# Designing a minibinder against a DNA-binding response regulator

The target is a DNA-binding response regulator: MKIKCLLVDDEPLAIKLLQNHLAQLDAFEVVATCSTAVKALELLRTLAVDLMFLDIEMPQIKGIDFLKGLKDPPAVIITTAYREYAIDGYDLDIIDYLLKPITFERFFKAVDRYLRSRNAENPVTAVATQNSYLFLKSGLRSHRLNMADILYIESIKDDIRVVYENSSINIKYKISDLETDIRLFSLLRVHRSFIVNMAKMTSFTANDIAIGNKTIPIGPNYKAYVLRKLQELRLNL

The starting binder is: QTAAERKREGENRIIMAYDKLKEIKRRMRRNGGEGSEEDRREWRAYLARFEELSRQVLNEEEQEEFMRDVDKL

A model of the two together, with the target as the first chain:
Amino acid sequence: MKIKCLLVDDEPLAIKLLQNHLAQLDAFEVVATCSTAVKALELLRTLAVDLMFLDIEMPQIKGIDFLKGLKDPPAVIITTAYREYAIDGYDLDIIDYLLKPITFERFFKAVDRYLRSRNAENPVTAVATQNSYLFLKSGLRSHRLNMADILYIESIKDDIRVVYENSSINIKYKISDLETDIRLFSLLRVHRSFIVNMAKMTSFTANDIAIGNKTIPIGPNYKAYVLRKLQELRLNL
Amino acid sequence: QTAAERKREGENRIIMAYDKLKEIKRRMRRNGGEGSEEDRREWRAYLARFEELSRQVLNEEEQEEFMRDVDKL
Repeated sequence: MKIKCLLVDDEPLAIKLLQNHLAQLDAFEVVATCSTAVKALELLRTLAVDLMFLDIEMPQIKGIDFLKGLKDPPAVIITTAYREYAIDGYDLDIIDYLLKPITFERFFKAVDRYLRSRNAENPVTAVATQNSYLFLKSGLRSHRLNMADILYIESIKDDIRVVYENSSINIKYKISDLETDIRLFSLLRVHRSFIVNMAKMTSFTANDIAIGNKTIPIGPNYKAYVLRKLQELRLNL
Repeated sequence: QTAAERKREGENRIIMAYDKLKEIKRRMRRNGGEGSEEDRREWRAYLARFEELSRQVLNEEEQEEFMRDVDKL
């Protein structure tokens, strides 16, 4: 059964681009497109929609305000022309943010995130999860990282150490340069020297997070933000 | 690679050029509507790329449809 998609954008070429990207994936179908939040609400009442692509800069109602009015939204991927990310201000199931122009690589990462979310709810019947990965360029070498399998990333001098359950890889790269990219995954910077995978955390205190056999400190400059994020997760642990 | 796949790839390149035109126009509006000489030069370059790709990939009707979005900028 194909994943039913709704495309909401007032720019016809933005719709066409998403249609072209989705056409490359047999698991997805576009069941409707529209150019206004009012029409999107009408379609959501009458059609079964699994995944919605939503432009937050629509002229009649800003897309963010539209999301606040939904009681039971589908999974949402937000599209935008602006680098502003307001992820933490919403109690909504936003899968990802796509900055225009939307390359197929970025589009694929977003839909892969949706598929992984869906597979966690129904793992026995899931199609093999497409790898969720990021290419990091370090000098002339590009590293392909399986981001969903990362336990944590540690900064060591001029390098990062990316730690998996049974292996690790060292890359000459600045941990601060990862901050934008990690927002696409369940990764959170918790210390000047640590990024942790919140999906792999086993326990936490006000001062640290346990992942695998490692206890990772929460840095003083990160404490307010991290504790807020941990508090938001408390009901789901 | 099928003809449909080649068409979609071509359309995506045209739309990438459109998004660049949009970015340039936004910059020009911040600078009082005319933009710098560099902005105008960049606009002409990406518009020419948009039009060239459109002729290679799209029929006449589709070219008019895609161009309408540029005209709204």

Every structure and every effect on binding described here comes from computation, not from an experiment.

## Step 1

Problem: Say we engineer M16F+Y18W into the binder. Is the prediction a gain, a loss, or no real change in binding?

Solution: A large loss. In the starting design, binder M16 rests against target P101 and T103, while binder Y18 touches target L13 and hydrogen-bonds to target E11. The variant cannot be placed reliably, so its contacts offer no explanation. The starting design remains the baseline.

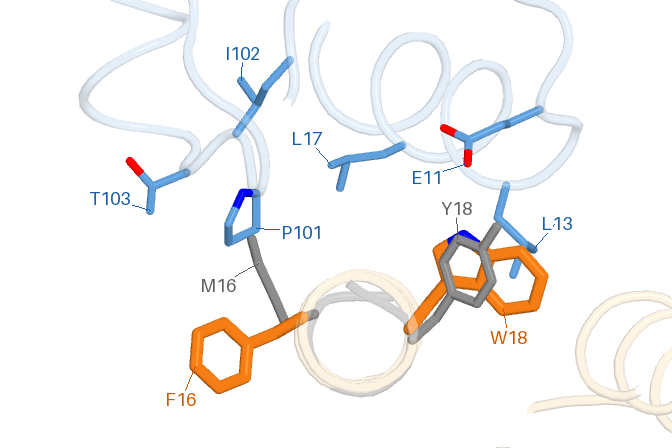
M16F+Y18W overlaid on the earlier pose near target E11, L13 and P101, with old side chains gray, new ones orange and target residues blue. The close-ups each come from a single predicted structure, whose polar contacts are dashed; the text goes by what most predictions agree on, which may be fewer bonds.

## Step 2

Problem: Does predicted binding survive R13P+F66Y intact?

Solution: No, it weakens sharply, and no dependable pose emerges. In the baseline, binder F66 touches target L13, and binder R13 has no lasting partner. Proline may disrupt helix 1, though the swaps are not tested separately.

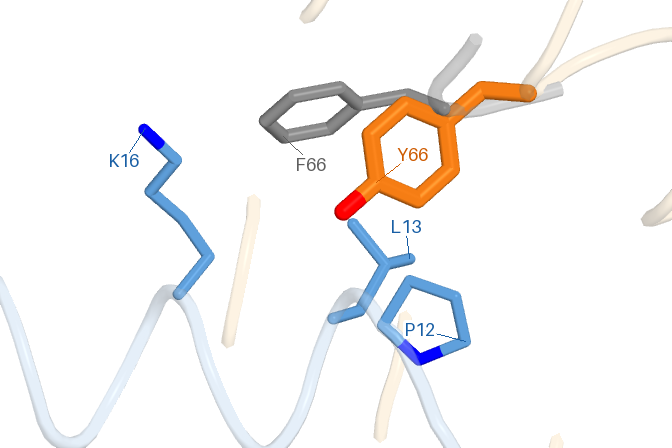
F66Y overlaid on the earlier pose, beside target P12, L13 and K16.

## Step 3

Problem: Can I order S36T+D69Q without expecting to lose binding?

Solution: Yes, binding is predicted to improve. In helix 3, binder Q69 stays against target P12 and L13 but lacks the aspartate's hydrogen bond to the L13 backbone. Binder loop position 36 makes no stable contact either way, so the contacts do not explain the gain. Both swaps enter the baseline.

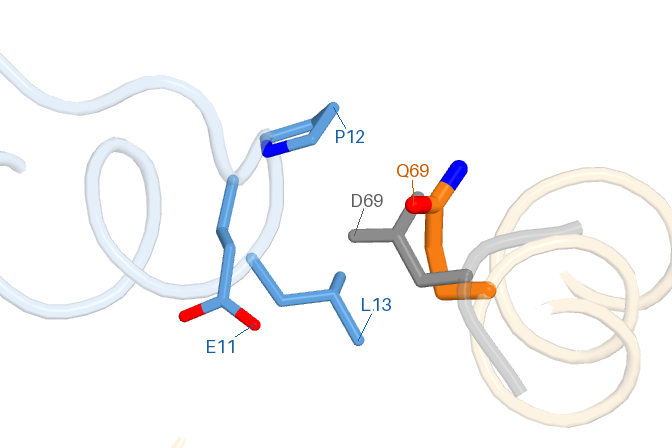
D69Q beside target E11, P12 and L13.

## Step 4

Problem: Does R8Y+F66I make this a better binder in the model?

Solution: No, a far worse one, with a different pose. Binder position 8 leaves target N20 and A23 for L17, while binder I66 still meets target L13. Either swap could be behind the shift, and neither is kept.

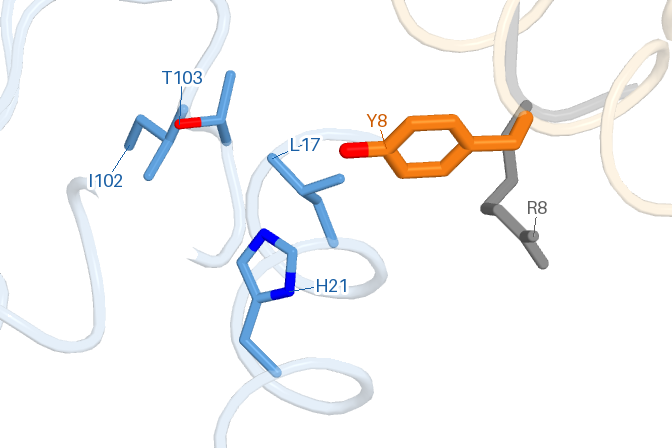
R8Y near target L17, H21 and I102, with the old binder overlaid on the new pose.

## Step 5

Problem: Suppose we introduce R8I+K22E. Gain, loss, or no real change in computed binding?

Solution: Loss. Binder I8 still touches target N20 but no longer reaches A23. K22E replaces a salt bridge to target E11 with a pairing of negative charges. That repulsion plausibly outweighs the relief of removing a positive charge near target K100. The baseline stands.

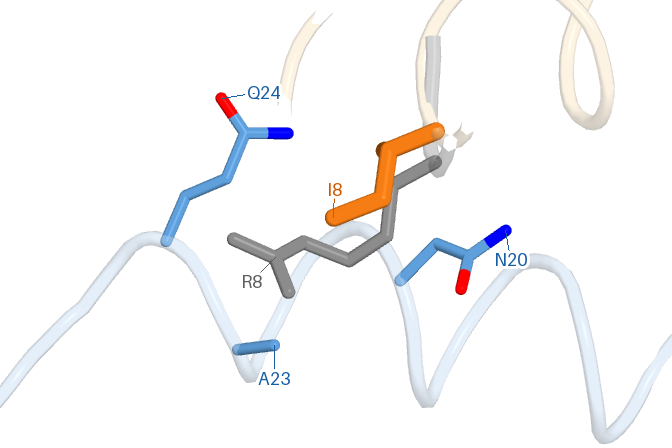
R8I beside target N20, A23 and Q24.

## Step 6

Problem: Does modelled binding come through D19F+F66Y intact?

Solution: Yes, and it improves. Binder D19 touches only target P101, whereas F19 also reaches A14 and K100. A ring probably suits these nonpolar surfaces, including the lysine's hydrocarbon stem, better than a carboxylate does. Binder Y66 stays on target L13, while binder M16 loses target T103.

Both swaps join the baseline. Since F66Y is tolerated here, proline looks the likelier cause of the loss in step 2.

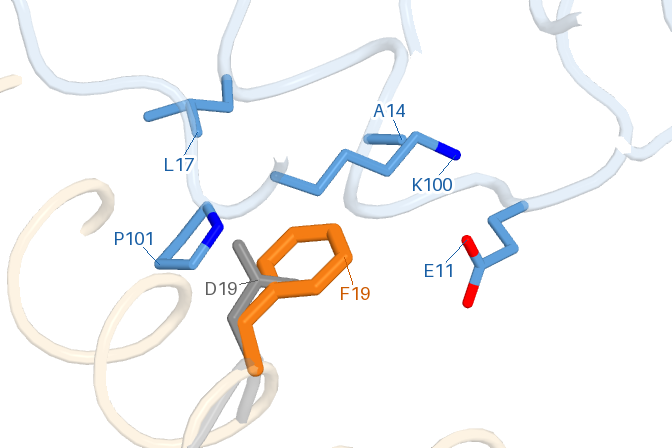
D19F near target A14, K100 and P101, with the old binder overlaid on the new pose.

## Step 7

Problem: Can I order R26S+Q69E without a predicted loss of binding?

Solution: Yes, binding is expected to hold steady. Binder R26 only grazes target E57, A81 and Y82, so serine seems to give up little. Binder E69 lies against target P12 and L13 as glutamine does. Without a gain, the baseline is unchanged.

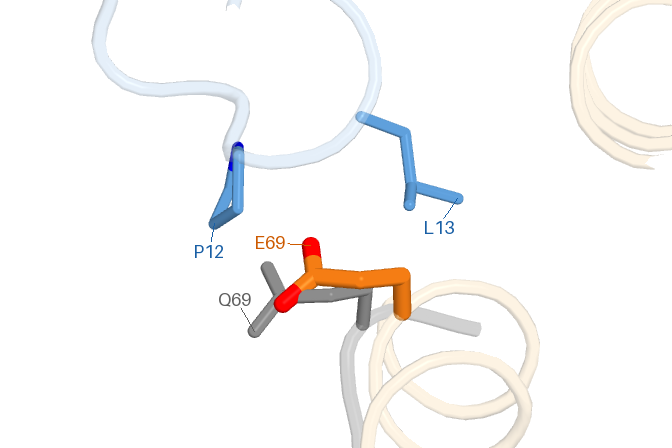
Q69E beside target P12 and L13.

## Step 8

Problem: Does E9R+R13L make for a better predicted binder?

Solution: No, it is much the same. Neither original helix 1 residue consistently touches the target. Binder L13 now meets target L237, while binder R9 sits near the similarly charged target R228. These effects may cancel, or both may be minor. Neither swap is kept.

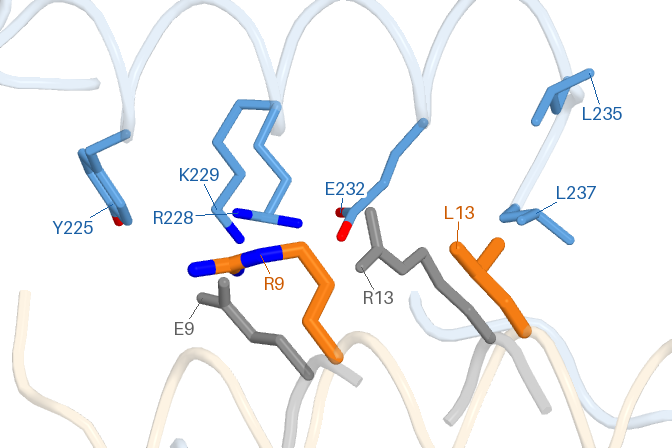
E9R+R13L near target R228, E232 and L237.

## Step 9

Problem: Say we build in E9T+K20H. Does computed binding rise, fall or stay put?

Solution: No real change. Both helix 1 positions lack a lasting target contact before and after, which probably explains the indifference. The baseline stays.

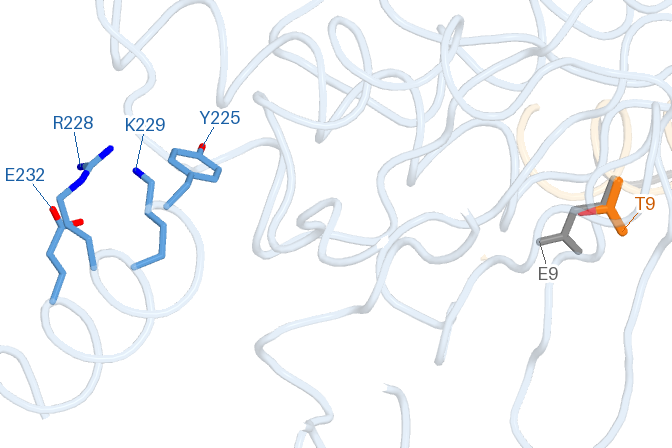
E9T with target Y225, R228, K229 and E232.

## Step 10

Problem: Does predicted binding survive M16F+Y18W on the current baseline?

Solution: Yes, and it improves. Binder F16 keeps methionine's contacts with target L17 and P101 and adds I102 and T103. Binder W18 gives up tyrosine's hydrogen bond to target E11 but lies against both E11 and L13. The larger rings plausibly cover this surface more fully, and both enter the baseline.

The same pair fares badly in step 1, so its value depends on swaps adopted since. Neighboring binder F19 is a candidate, though no step isolates it.

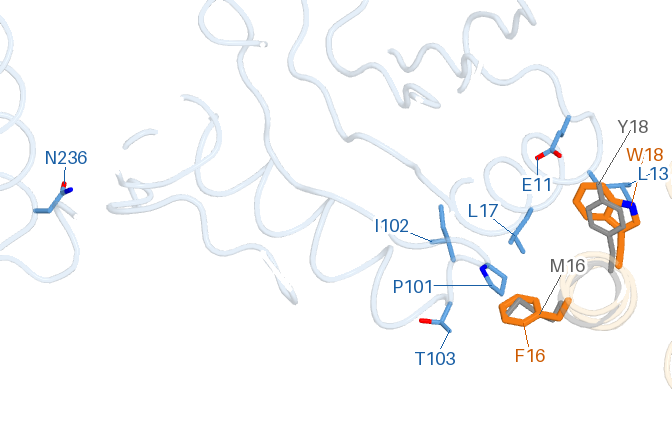
M16F+Y18W among target E11, L13, L17, P101, I102 and T103.

## Step 11

Problem: Can I order Y46N+Y66W and expect to keep binding?

Solution: Yes, predicted binding holds about level. Binder W66 retains target L13 and adds K16, while binder position 46, in helix 2, has no regular partner either way. An added contact need not bring a gain, and the baseline stands.

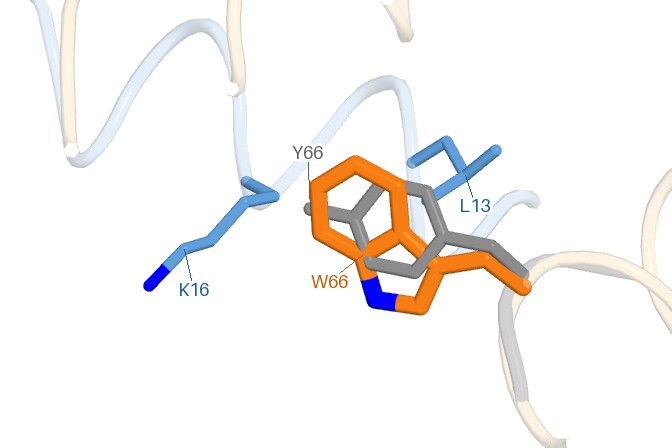
Y66W near target L13 and K16, with the old binder overlaid on the new pose.

## Step 12

Problem: Is the binder predicted to be better with R8Q+I15L?

Solution: No, worse. Binder Q8 hydrogen-bonds to the backbone of target N20 but loses A23. Binder L15 touches target L13, K16 and L17 just as isoleucine does, and binder K22 gains packing against target E11. Shorter reach at position 8, as in step 5, or altered shape at 15 could be responsible. Both swaps are dropped.

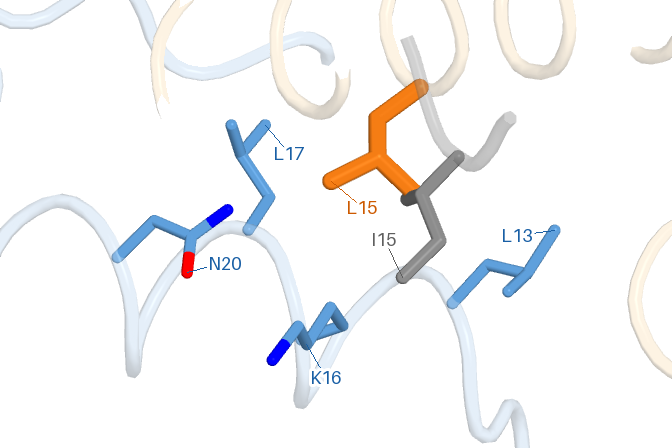
I15L among target L13, K16, L17 and N20.

## Step 13

Problem: Say we engineer in F16I+W18H. Gain, loss, or no real change in modelled binding?

Solution: A large loss. Binder I16 keeps only target P101, surrendering L17, I102 and T103. Binder H18 keeps target L13 but loses E11. Although binder F19 picks up target E11 and L13, the smaller side chains probably leave the patch poorly covered. The baseline keeps F16 and W18.

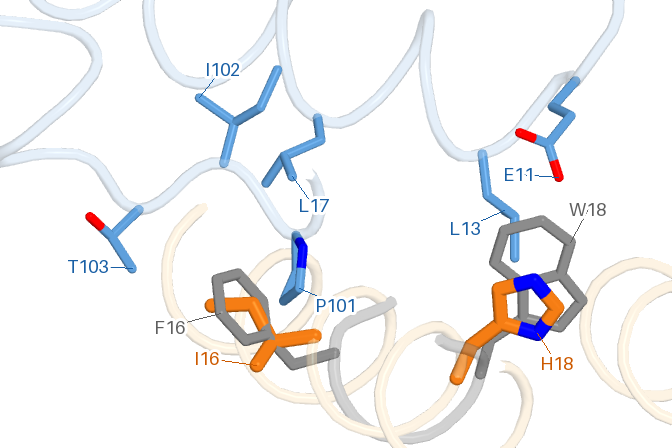
F16I+W18H among target E11, L13, L17, P101, I102 and T103.

## Step 14

Problem: Does computed binding stay intact with E11K+R26V?

Solution: No, it weakens. Binder E11 forms a salt bridge with target K16 and a hydrogen bond with N20, whereas lysine merely brushes N20. In this baseline, binder R26 touches and hydrogen-bonds to target Y82, which valine does not.

Elsewhere, binder R8 trades target A23 for Q24, binder K22 settles against target E11, and binder E65 pairs with target K16. These adjustments apparently fail to compensate, and neither swap is kept.

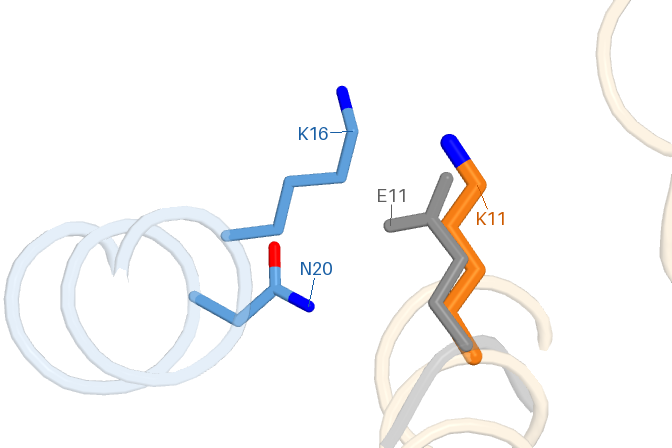
Binder E11K beside target K16 and N20.

## Step 15

Problem: Can I order F19Y+Y66W without worrying about predicted binding?

Solution: Yes, it is expected to stay about the same. Binder Y19 holds target K100 and P101 but loses A14, while binder W66 again adds target K16 to L13. Both positions remain aromatic, which may be why little changes. The baseline remains.

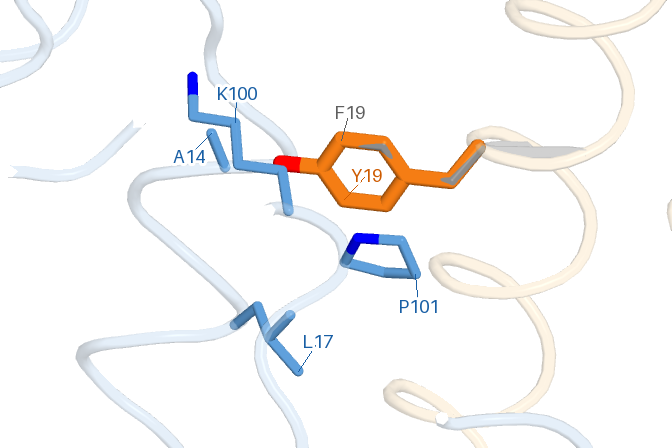
F19Y near target A14, K100 and P101, with the old binder overlaid on the new pose.

## Step 16

Problem: Does F19M+K22Y give a better binder in the prediction?

Solution: No, a much worse one. Binder M19 keeps target A14 and P101 but exchanges K100 for L17. Binder Y22 touches target E11 but cannot form lysine's salt bridge. The missing ring at 19, the missing charge at 22, or both may be the cause. The baseline is unchanged.

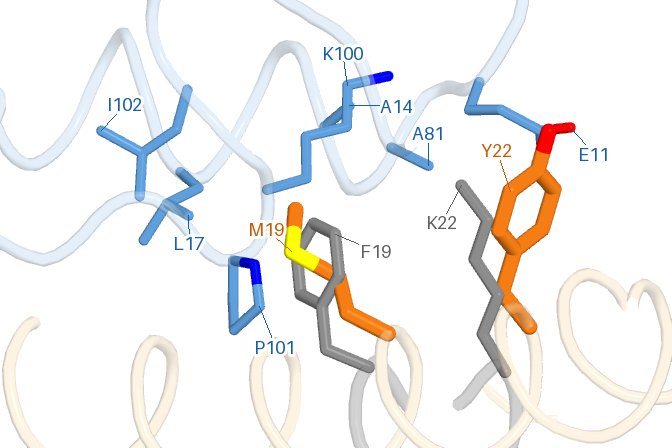
F19M+K22Y among target E11, A14, L17, K100 and P101.

## What this target wants

The best design is the baseline from step 10. It carries M16F+Y18W+D19F+S36T+F66Y+D69Q and is predicted to bind far better than the start, with a confidently modelled interface.

Its sequence is: QTAAERKREGENRIIFAWFKLKEIKRRMRRNGGEGTEEDRREWRAYLARFEELSRQVLNEEEQEEYMRQVDKL

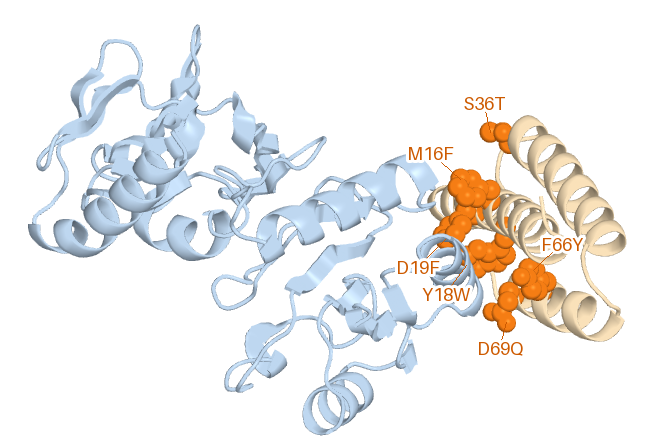
The whole final complex, with the target pale blue, the binder pale orange and side chains that differ from the start as orange spheres.

The predictions favor an aromatic cluster on binder helix 1: F16 over target L17 and P101 to T103, W18 against target E11 and L13, and F19 on target A14, K100 and P101. Beside them, binder I15 covers target L13, K16 and L17.

Around this core, they favor complementary polar side chains. Binder K22 pairs with target E11, and binder E11 with target K16. Binder R8 reaches target N20 and A23, and binder N12, never varied, hydrogen-bonds to target N20. Binder R26 meets target Y82, though its importance is uncertain. On helix 3, the predictions favor an aromatic at 66 and accept glutamine or glutamate at 69, both positions lying against target L13.

They argue against proline in helix 1, smaller side chains in the aromatic cluster, charge reversal at binder 11 or 22, and replacing binder R8. Because the swaps come in pairs, each single-position preference is an inference, and a pair disfavored on one baseline may be favored on another.